# Side-chain substitutions in a minibinder against a VOC domain protein

The target was a VOC domain-containing protein from the Terrabacteria group, and the sequence used may represent a single domain of it.

Target sequence: MNQTLEVAFLGVSDVDVSKDFYTRAGFNPDHDSVVHEGLRFVQMTPPGSGCSIAFGEGITEVVPGGAHLMLCADDITAARQHLLDAGFDVSEVDVQPWGHFVYFSDPDGNRWNVQYLPHRHTND

Starting minibinder, 92 residues: SRAAREIAEAQHMLRFLERKIDESAGDPELQRKLRGLYEVIDGNFDEFVALVLNPAKSHRGRIKLRAFRTLLGLVVPADDVAEFYRELRARN

Here is the predicted structure of the unmutated complex.
Amino acid sequence: MNQTLEVAFLGVSDVDVSKDFYTRAGFNPDHDSVVHEGLRFVQMTPPGSGCSIAFGEGITEVVPGGAHLMLCADDITAARQHLLDAGFDVSEVDVQPWGHFVYFSDPDGNRWNVQYLPHRHTND
Amino acid sequence: SRAAREIAEAQHMLRFLERKIDESAGDPELQRKLRGLYEVIDGNFDEFVALVLNPAKSHRGRIKLRAFRTLLGLVVPADDVAEFYRELRARN
């Protein structure tokens, strides 16, 4: 049985602040709507990803700042530079035998890393 | 075709919601929420169709349909969501 992870719900405290943050991080803002008073749904997807993040008002009980998520990139130096150019506080490249990593956090403390894994260079 | 099935699913969502809105007359709060969802899907429908019909952008169309599905699950009572998917499967 093949399964895909489709959406990860994030806890955020201010939807507009988080939407701006993830837009600057390079996520596509696929959807942003207020369904009714107390329910706003934002879905954002990194280019090339089949998985999205979602956040909003009234859509989850996940506590703001509780997520730890990971992206893969083909060019970690370019990925880091894009985040720096967007004004993010981004770690230096952490070079390990099995991969290269950079780290950043969103406004609520949701933690992200971006990794490059040399052995996985041509896979879907 | 896949695009045709995806468009049909969203059209069915709109018809399903119209029916559930009518059935919810005795529950004004639920009815208001269902109308809100209907307006969101209806208001995004043309953009959704344009995405699924464009081969270069059809992935984004699938992501848009997923947003509609997620909203359906957030707004519509669980028994009614189960009913929606039973109806959708029966159309296959």

The site lay mainly on the target's strands, with polar residues such as Asp30, His31, Gln43 and Ser52 and hydrophobic ones such as Phe9, Val35 and Phe41. Loops contributed Glu6, Glu37, Gly50, Cys51 and Ile59. The starting binder met this surface chiefly through helix 3, with additional contacts from helix 2.

All structures and binding outcomes here were predicted by computer rather than measured. Each round altered the best design so far, called the reference, and was compared with it. Substitutions always refer to the binder.

## Round 1: p.Arg32His

The helix 2 substitution p.Arg32His ranked about level with the starting design. Arginine had only grazed the target's His36 and Glu37, whereas histidine formed a hydrogen bond to Glu37. The new bond brought no evident advantage, and the reference stayed.

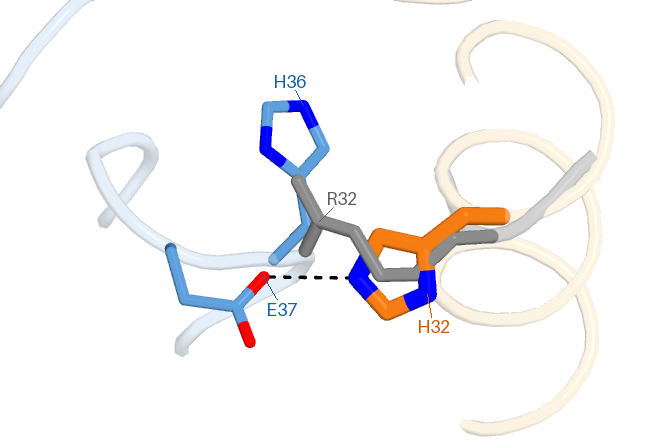
Close-up of p.Arg32His, with the old side chain in gray, the new one in orange, and target His36 and Glu37 in blue. Each close-up shows one of several predicted models, with close polar atoms joined by dashes; only those that persist from model to model count as bonds in the text.

## Round 2: p.Arg32Asp

Reversing the charge with p.Arg32Asp also left the ranking essentially unchanged. Aspartate rested against target His36 and hydrogen-bonded to it, replacing arginine's glancing contacts. Charge appeared to matter little here, and arginine was retained.

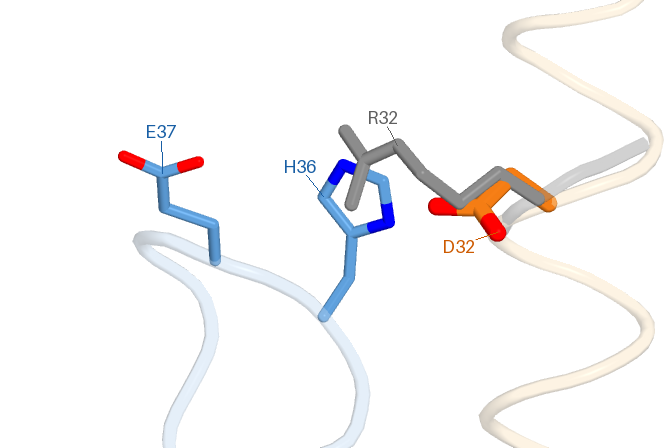
The p.Arg32Asp substitution beside target His36 and Glu37.

## Round 3: p.Leu74Met

In helix 3, p.Leu74Met came out neither ahead nor behind. Leucine had contacted target Ile59, and the more flexible methionine also reached Phe9 and Phe41. Elsewhere, binder Arg66 gained a hydrogen bond to target Gln43, and binder Ala67 met target Phe41. These additions did not earn it a place as the reference.

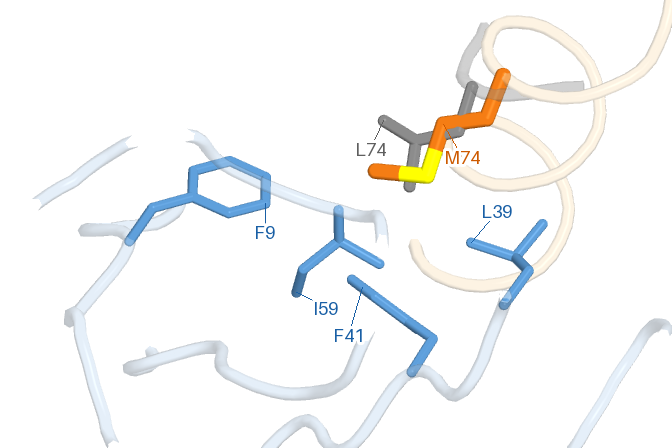
The p.Leu74Met substitution with target Phe9, Leu39, Phe41 and Ile59.

## Round 4: p.Ala67Leu

The design with p.Ala67Leu ranked worse. Leucine kept alanine's contact with target His31 and added Phe41. However, binder Ile63 lost its backbone hydrogen bond to target Gln43 and its contact with Thr45, while binder Val40 parted from target Ser33. Extra bulk on helix 3 may have prevented it from seating closely.

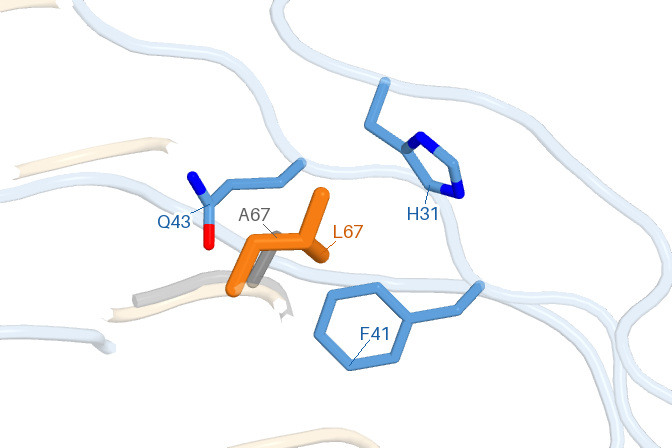
Target His31, Phe41 and Gln43 around p.Ala67Leu.

## Round 5: p.Arg66Glu

A weaker binder was expected from p.Arg66Glu. From helix 3, arginine had formed a salt bridge with target Glu6, lain against Glu6 and Val7, and hydrogen-bonded to Ser52 and the backbones of Glu6 and Gly50. Glutamate gave up this network and put a negative charge near Glu6, a likely source of repulsion. Binder Ile63 also lost its backbone bond to target Gln43.

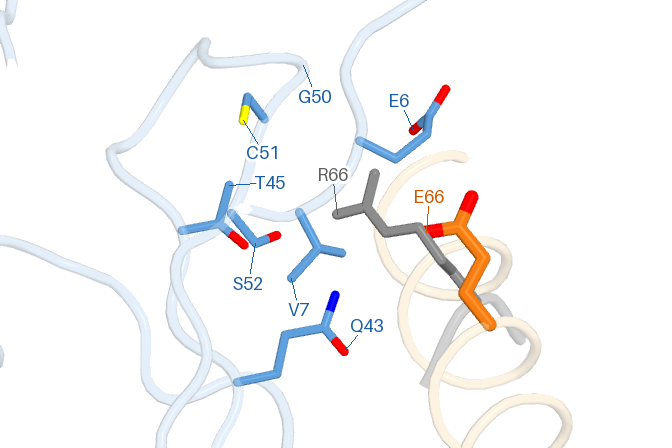
The p.Arg66Glu substitution with target Glu6, Val7, Gly50 and Ser52.

## Round 6: p.Lys64Arg

The conservative p.Lys64Arg, in helix 3, made no appreciable difference to the ranking. Both residues hydrogen-bonded to the backbone of target Asp30, and arginine also leaned against that residue. Charge and bonding were much as before, and lysine stayed.

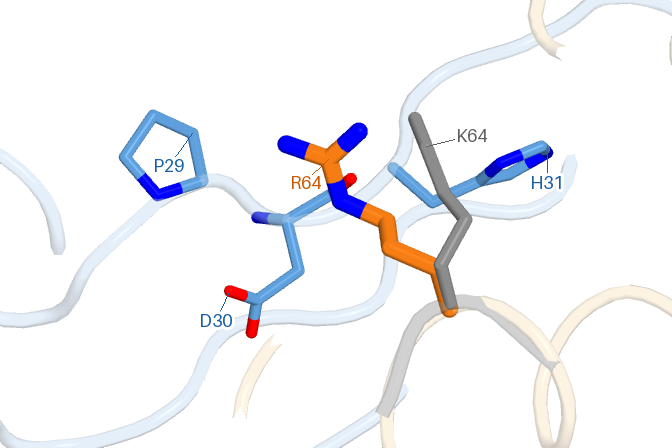
Target Pro29, Asp30 and His31 beside p.Lys64Arg.

## Round 7: p.Val75Phe

With p.Val75Phe, the design came out behind in the prediction. Valine on helix 3 had scarcely reached target Val35 and Leu39, while phenylalanine settled against both. Although further contacts appeared elsewhere, binder Val40 lost target Val35 and binder Leu71 lost target His31. Accommodating the ring may have disturbed the neighbouring fit.

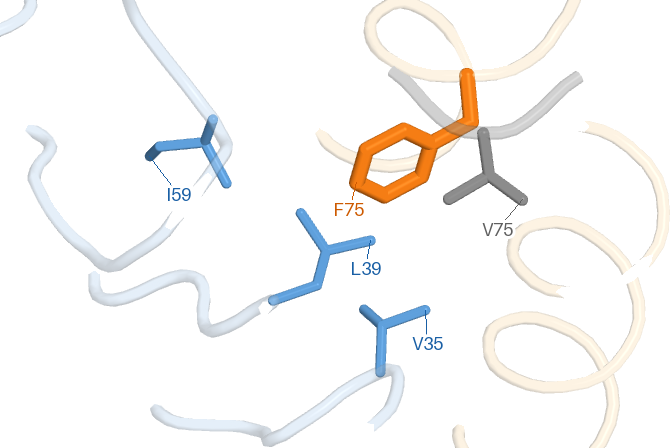
The p.Val75Phe substitution with target Val35, Leu39 and Ile59.

## Round 8: p.Arg66Lys

The p.Arg66Lys design ranked better and became the reference. Lysine preserved the salt bridge to target Glu6, the contacts with Glu6 and Val7, and the hydrogen bonds to Ser52 and the Glu6 and Gly50 backbones. The unchanged contacts did not explain the gain, though a compact ammonium group may fit here more easily than arginine's broad guanidinium.

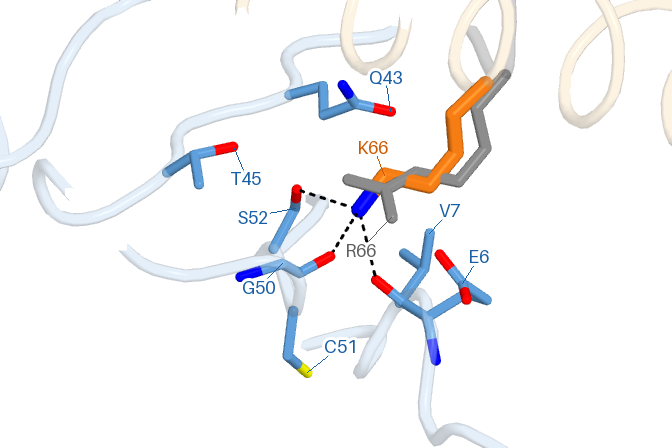
Target Glu6, Val7, Gly50 and Ser52 around p.Arg66Lys.

## Round 9: p.Leu74Phe

Against the new reference, p.Leu74Phe ranked worse. In this background leucine already touched target Phe9, Phe41 and Ile59, and phenylalanine had the same partners, so the contacts gave no clear cause. Since methionine had been tolerated, this hydrophobic patch may accept an aliphatic chain more readily than a rigid ring.

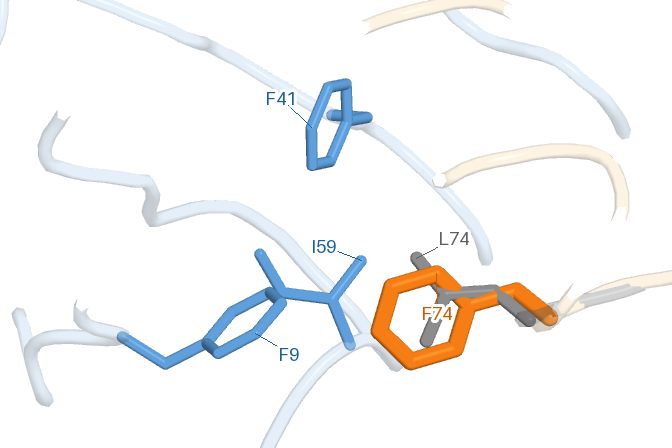
The p.Leu74Phe substitution with target Phe9, Phe41 and Ile59.

## Round 10: p.Lys66Tyr

The prediction put p.Lys66Tyr far behind the reference. Tyrosine still touched target Glu6 but made none of lysine's polar interactions. The binder also lost the Ile63 backbone bond to target Gln43, and its Leu71 and Leu74 lost target His31 and Phe41, respectively. A new salt bridge from binder Arg60 to target Asp30 did not compensate. Lost charge and added bulk probably both contributed.

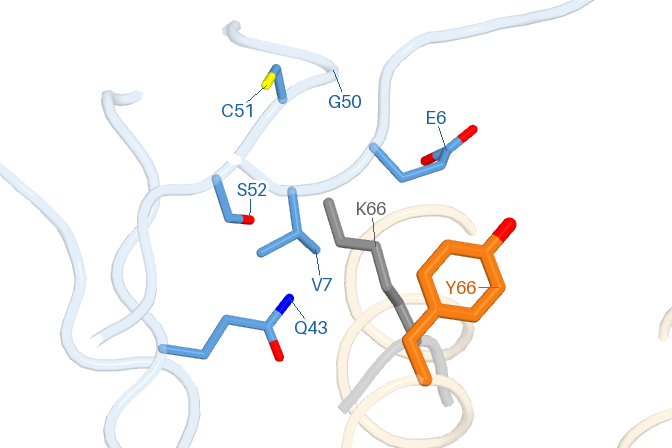
The p.Lys66Tyr substitution beside target Glu6, Val7, Gly50 and Ser52.

## Round 11: p.Lys66Leu

The p.Lys66Leu variant was expected to be a weaker binder. Leucine kept a contact with target Glu6, but its hydrocarbon side chain could supply neither the salt bridge nor the hydrogen bonds. Binder Ile63 again lost its backbone bond to target Gln43. Together, the variants suggested that position 66 needed a positively charged hydrogen-bond donor.

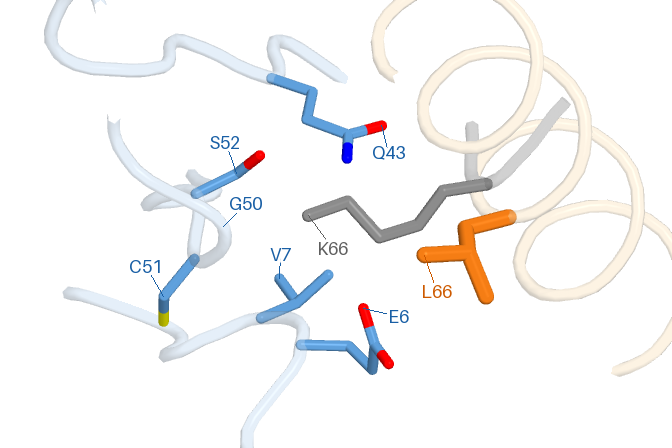
Target Glu6, Val7, Gly50 and Ser52 near p.Lys66Leu.

## Round 12: p.Lys33Arg

On helix 2, p.Lys33Arg ranked much like the reference and was not kept. Arginine lay against target His36 just as lysine had, consistent with either long, basic side chain serving this contact.

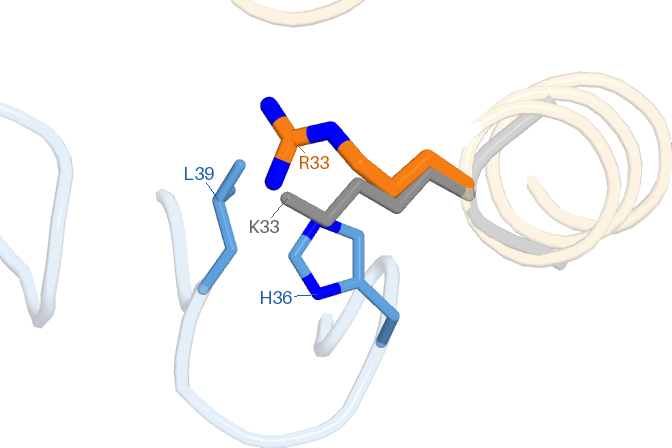
The p.Lys33Arg substitution with target His36 and Leu39.

## Round 13: p.Val40Thr

The ranking held steady with p.Val40Thr. Valine on helix 2 had sat against target Ser33 and Val35, whereas the similarly sized but more polar threonine only skimmed that strand. Binder Leu37 gained contact with target Val35, possibly offsetting the loss. Valine was retained.

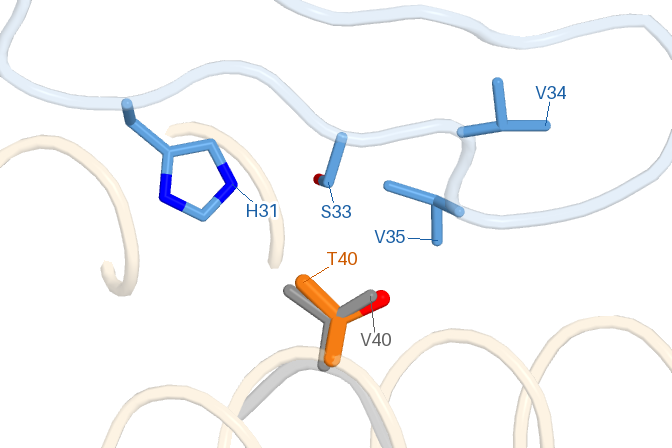
Target His31, Ser33, Val34 and Val35 alongside p.Val40Thr.

## Round 14: p.Ala67Thr

The design carrying p.Ala67Thr ranked far worse. Threonine kept the contact with target His31 and hydrogen-bonded to Gln43. Binder Ile63 gained target His31 but lost Asp30 and its own backbone bond to Gln43, and binder Val40 lost target Ser33. Those last two losses had also accompanied leucine at position 67, suggesting little room for anything larger than alanine.

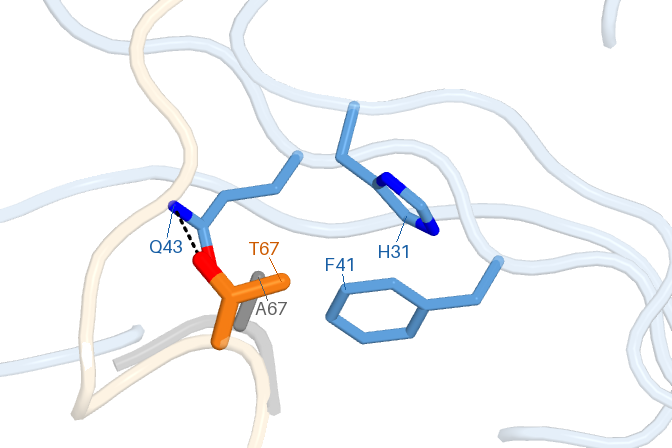
The p.Ala67Thr substitution with target His31, Phe41 and Gln43.

## Round 15: p.Leu37Tyr

In helix 2, p.Leu37Tyr came out behind in the prediction. Leucine and tyrosine each only brushed target Val35, so the interface contacts left the decline unexplained.

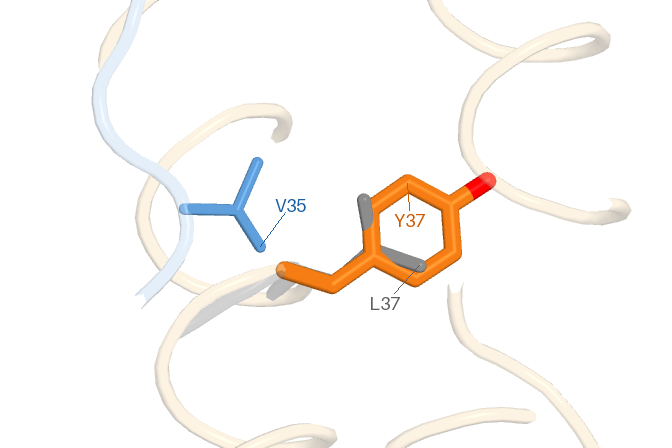
Target Val35 beside p.Leu37Tyr.

## Round 16: p.Arg32Met

No real change in rank followed p.Arg32Met. Methionine kept a faint contact with target His36 and lost arginine's equally faint one with Glu37. This position seemed to tolerate a nonpolar side chain as well, and the reference stood.

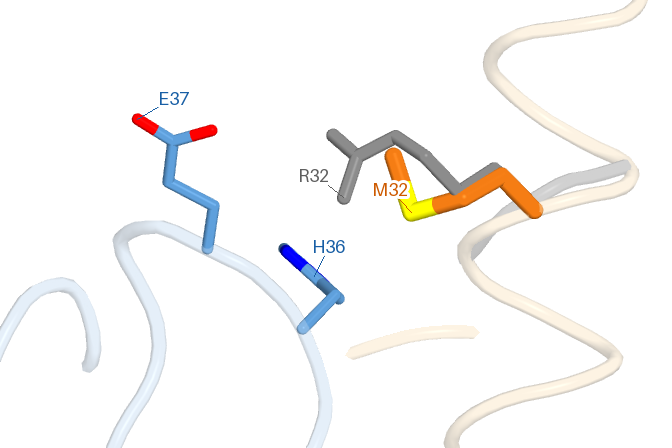
The p.Arg32Met substitution near target His36 and Glu37.

## Round 17: p.Lys64Gly

Removing a side chain with p.Lys64Gly left the design about even with the reference. The hydrogen bond to the backbone of target Asp30 disappeared, and glycine made no lasting contact in its place. That bond appeared dispensable, although lysine was carried forward.

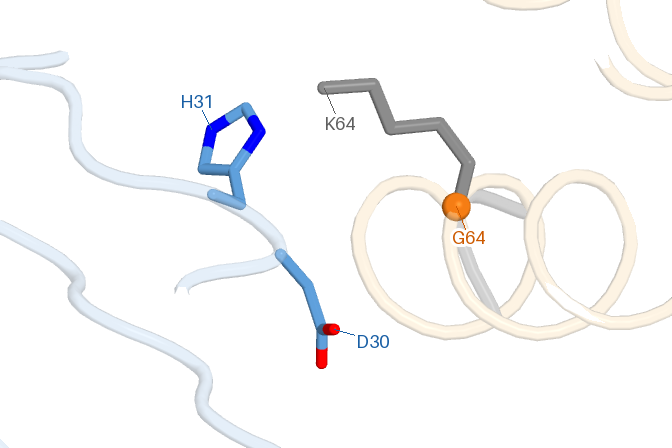
Target Asp30 and His31 beside p.Lys64Gly.

## Round 18: p.Ile63Asn

With p.Ile63Asn in helix 3, the design came out ahead in the prediction and became the reference, retaining Lys66. Like isoleucine, asparagine contacted target Asp30 and Thr45 and bonded through its backbone to Gln43. The differences lay elsewhere: binder Ala67 now rested on target Gln43 and formed a backbone hydrogen bond to it, while binder Leu71 lost target His31. A smaller, polar residue may have suited these polar neighbours and let the helix settle closer to Gln43.

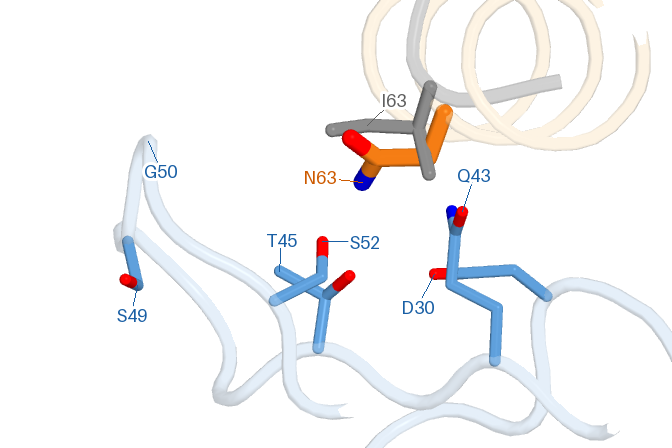
The p.Ile63Asn substitution with target Asp30, Gln43 and Thr45.

## Round 19: p.Glu23Gln

The helix 1 substitution p.Glu23Gln ranked on a par with the reference and was not adopted. Neither residue maintained contact with the target, which probably explains why removing the charge mattered so little.

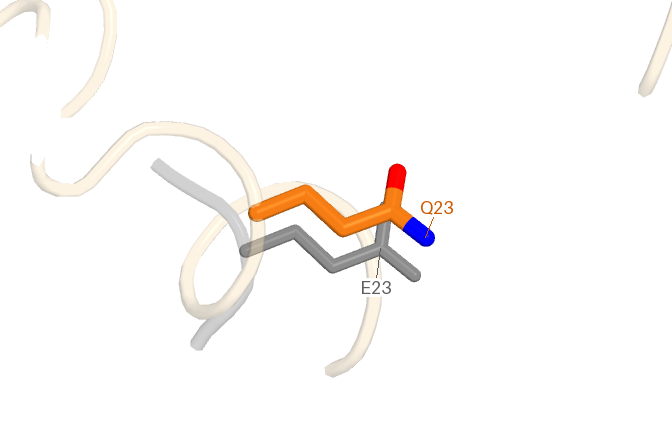
The p.Glu23Gln substitution, with no target residue near enough to be drawn.

## The final design and the target's preferences

The best design overall carried p.Ile63Asn/p.Arg66Lys. It ranked far better than the starting design, and its interface was predicted with confidence.

Final sequence: SRAAREIAEAQHMLRFLERKIDESAGDPELQRKLRGLYEVIDGNFDEFVALVLNPAKSHRGRNKLKAFRTLLGLVVPADDVAEFYRELRARN

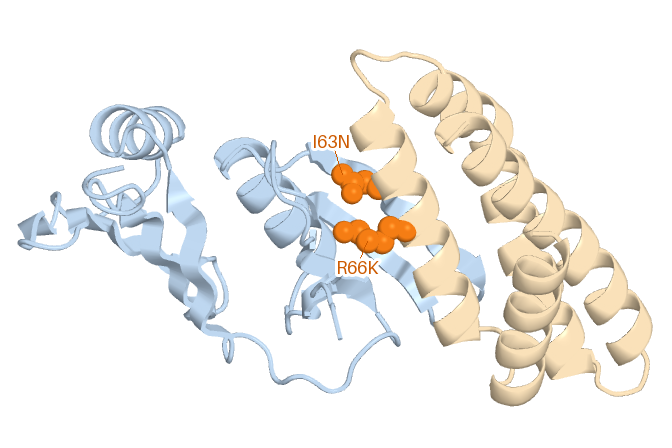
The whole final complex, with the target in pale blue, the binder in pale orange, and side chains that differ from the start as orange spheres.

The predictions favored an interface carried by binder helix 3. At position 66 they favored a positive hydrogen-bond donor, lysine over arginine, to engage target Glu6, Gly50 and Ser52. Asparagine was preferred to isoleucine at binder position 63, beside target Asp30 and Thr45, and a small alanine did best at position 67, against target His31 and Gln43. Every unfavorable substitution at 66 or 67 also broke the backbone bond from position 63 to target Gln43, suggesting that this arrangement is worth preserving.

Farther along the helix, binder Thr70, Leu71 and Leu74 covered the hydrophobic surface formed by target Phe9, Val35, Phe41 and Ile59. Leucine or methionine served at 74, while 70 and 71 were never varied. Binder positions 32, 33, 40 and 64 tolerated the alternatives tried.

The predictions argued against acidic or neutral residues at binder position 66, larger side chains at 67, and aromatic rings at 37, 74 or 75. Added contacts alone were a poor guide. What they favored was a closely seated helix, with lysine facing the target's Glu6 and aliphatic side chains over its hydrophobic patch.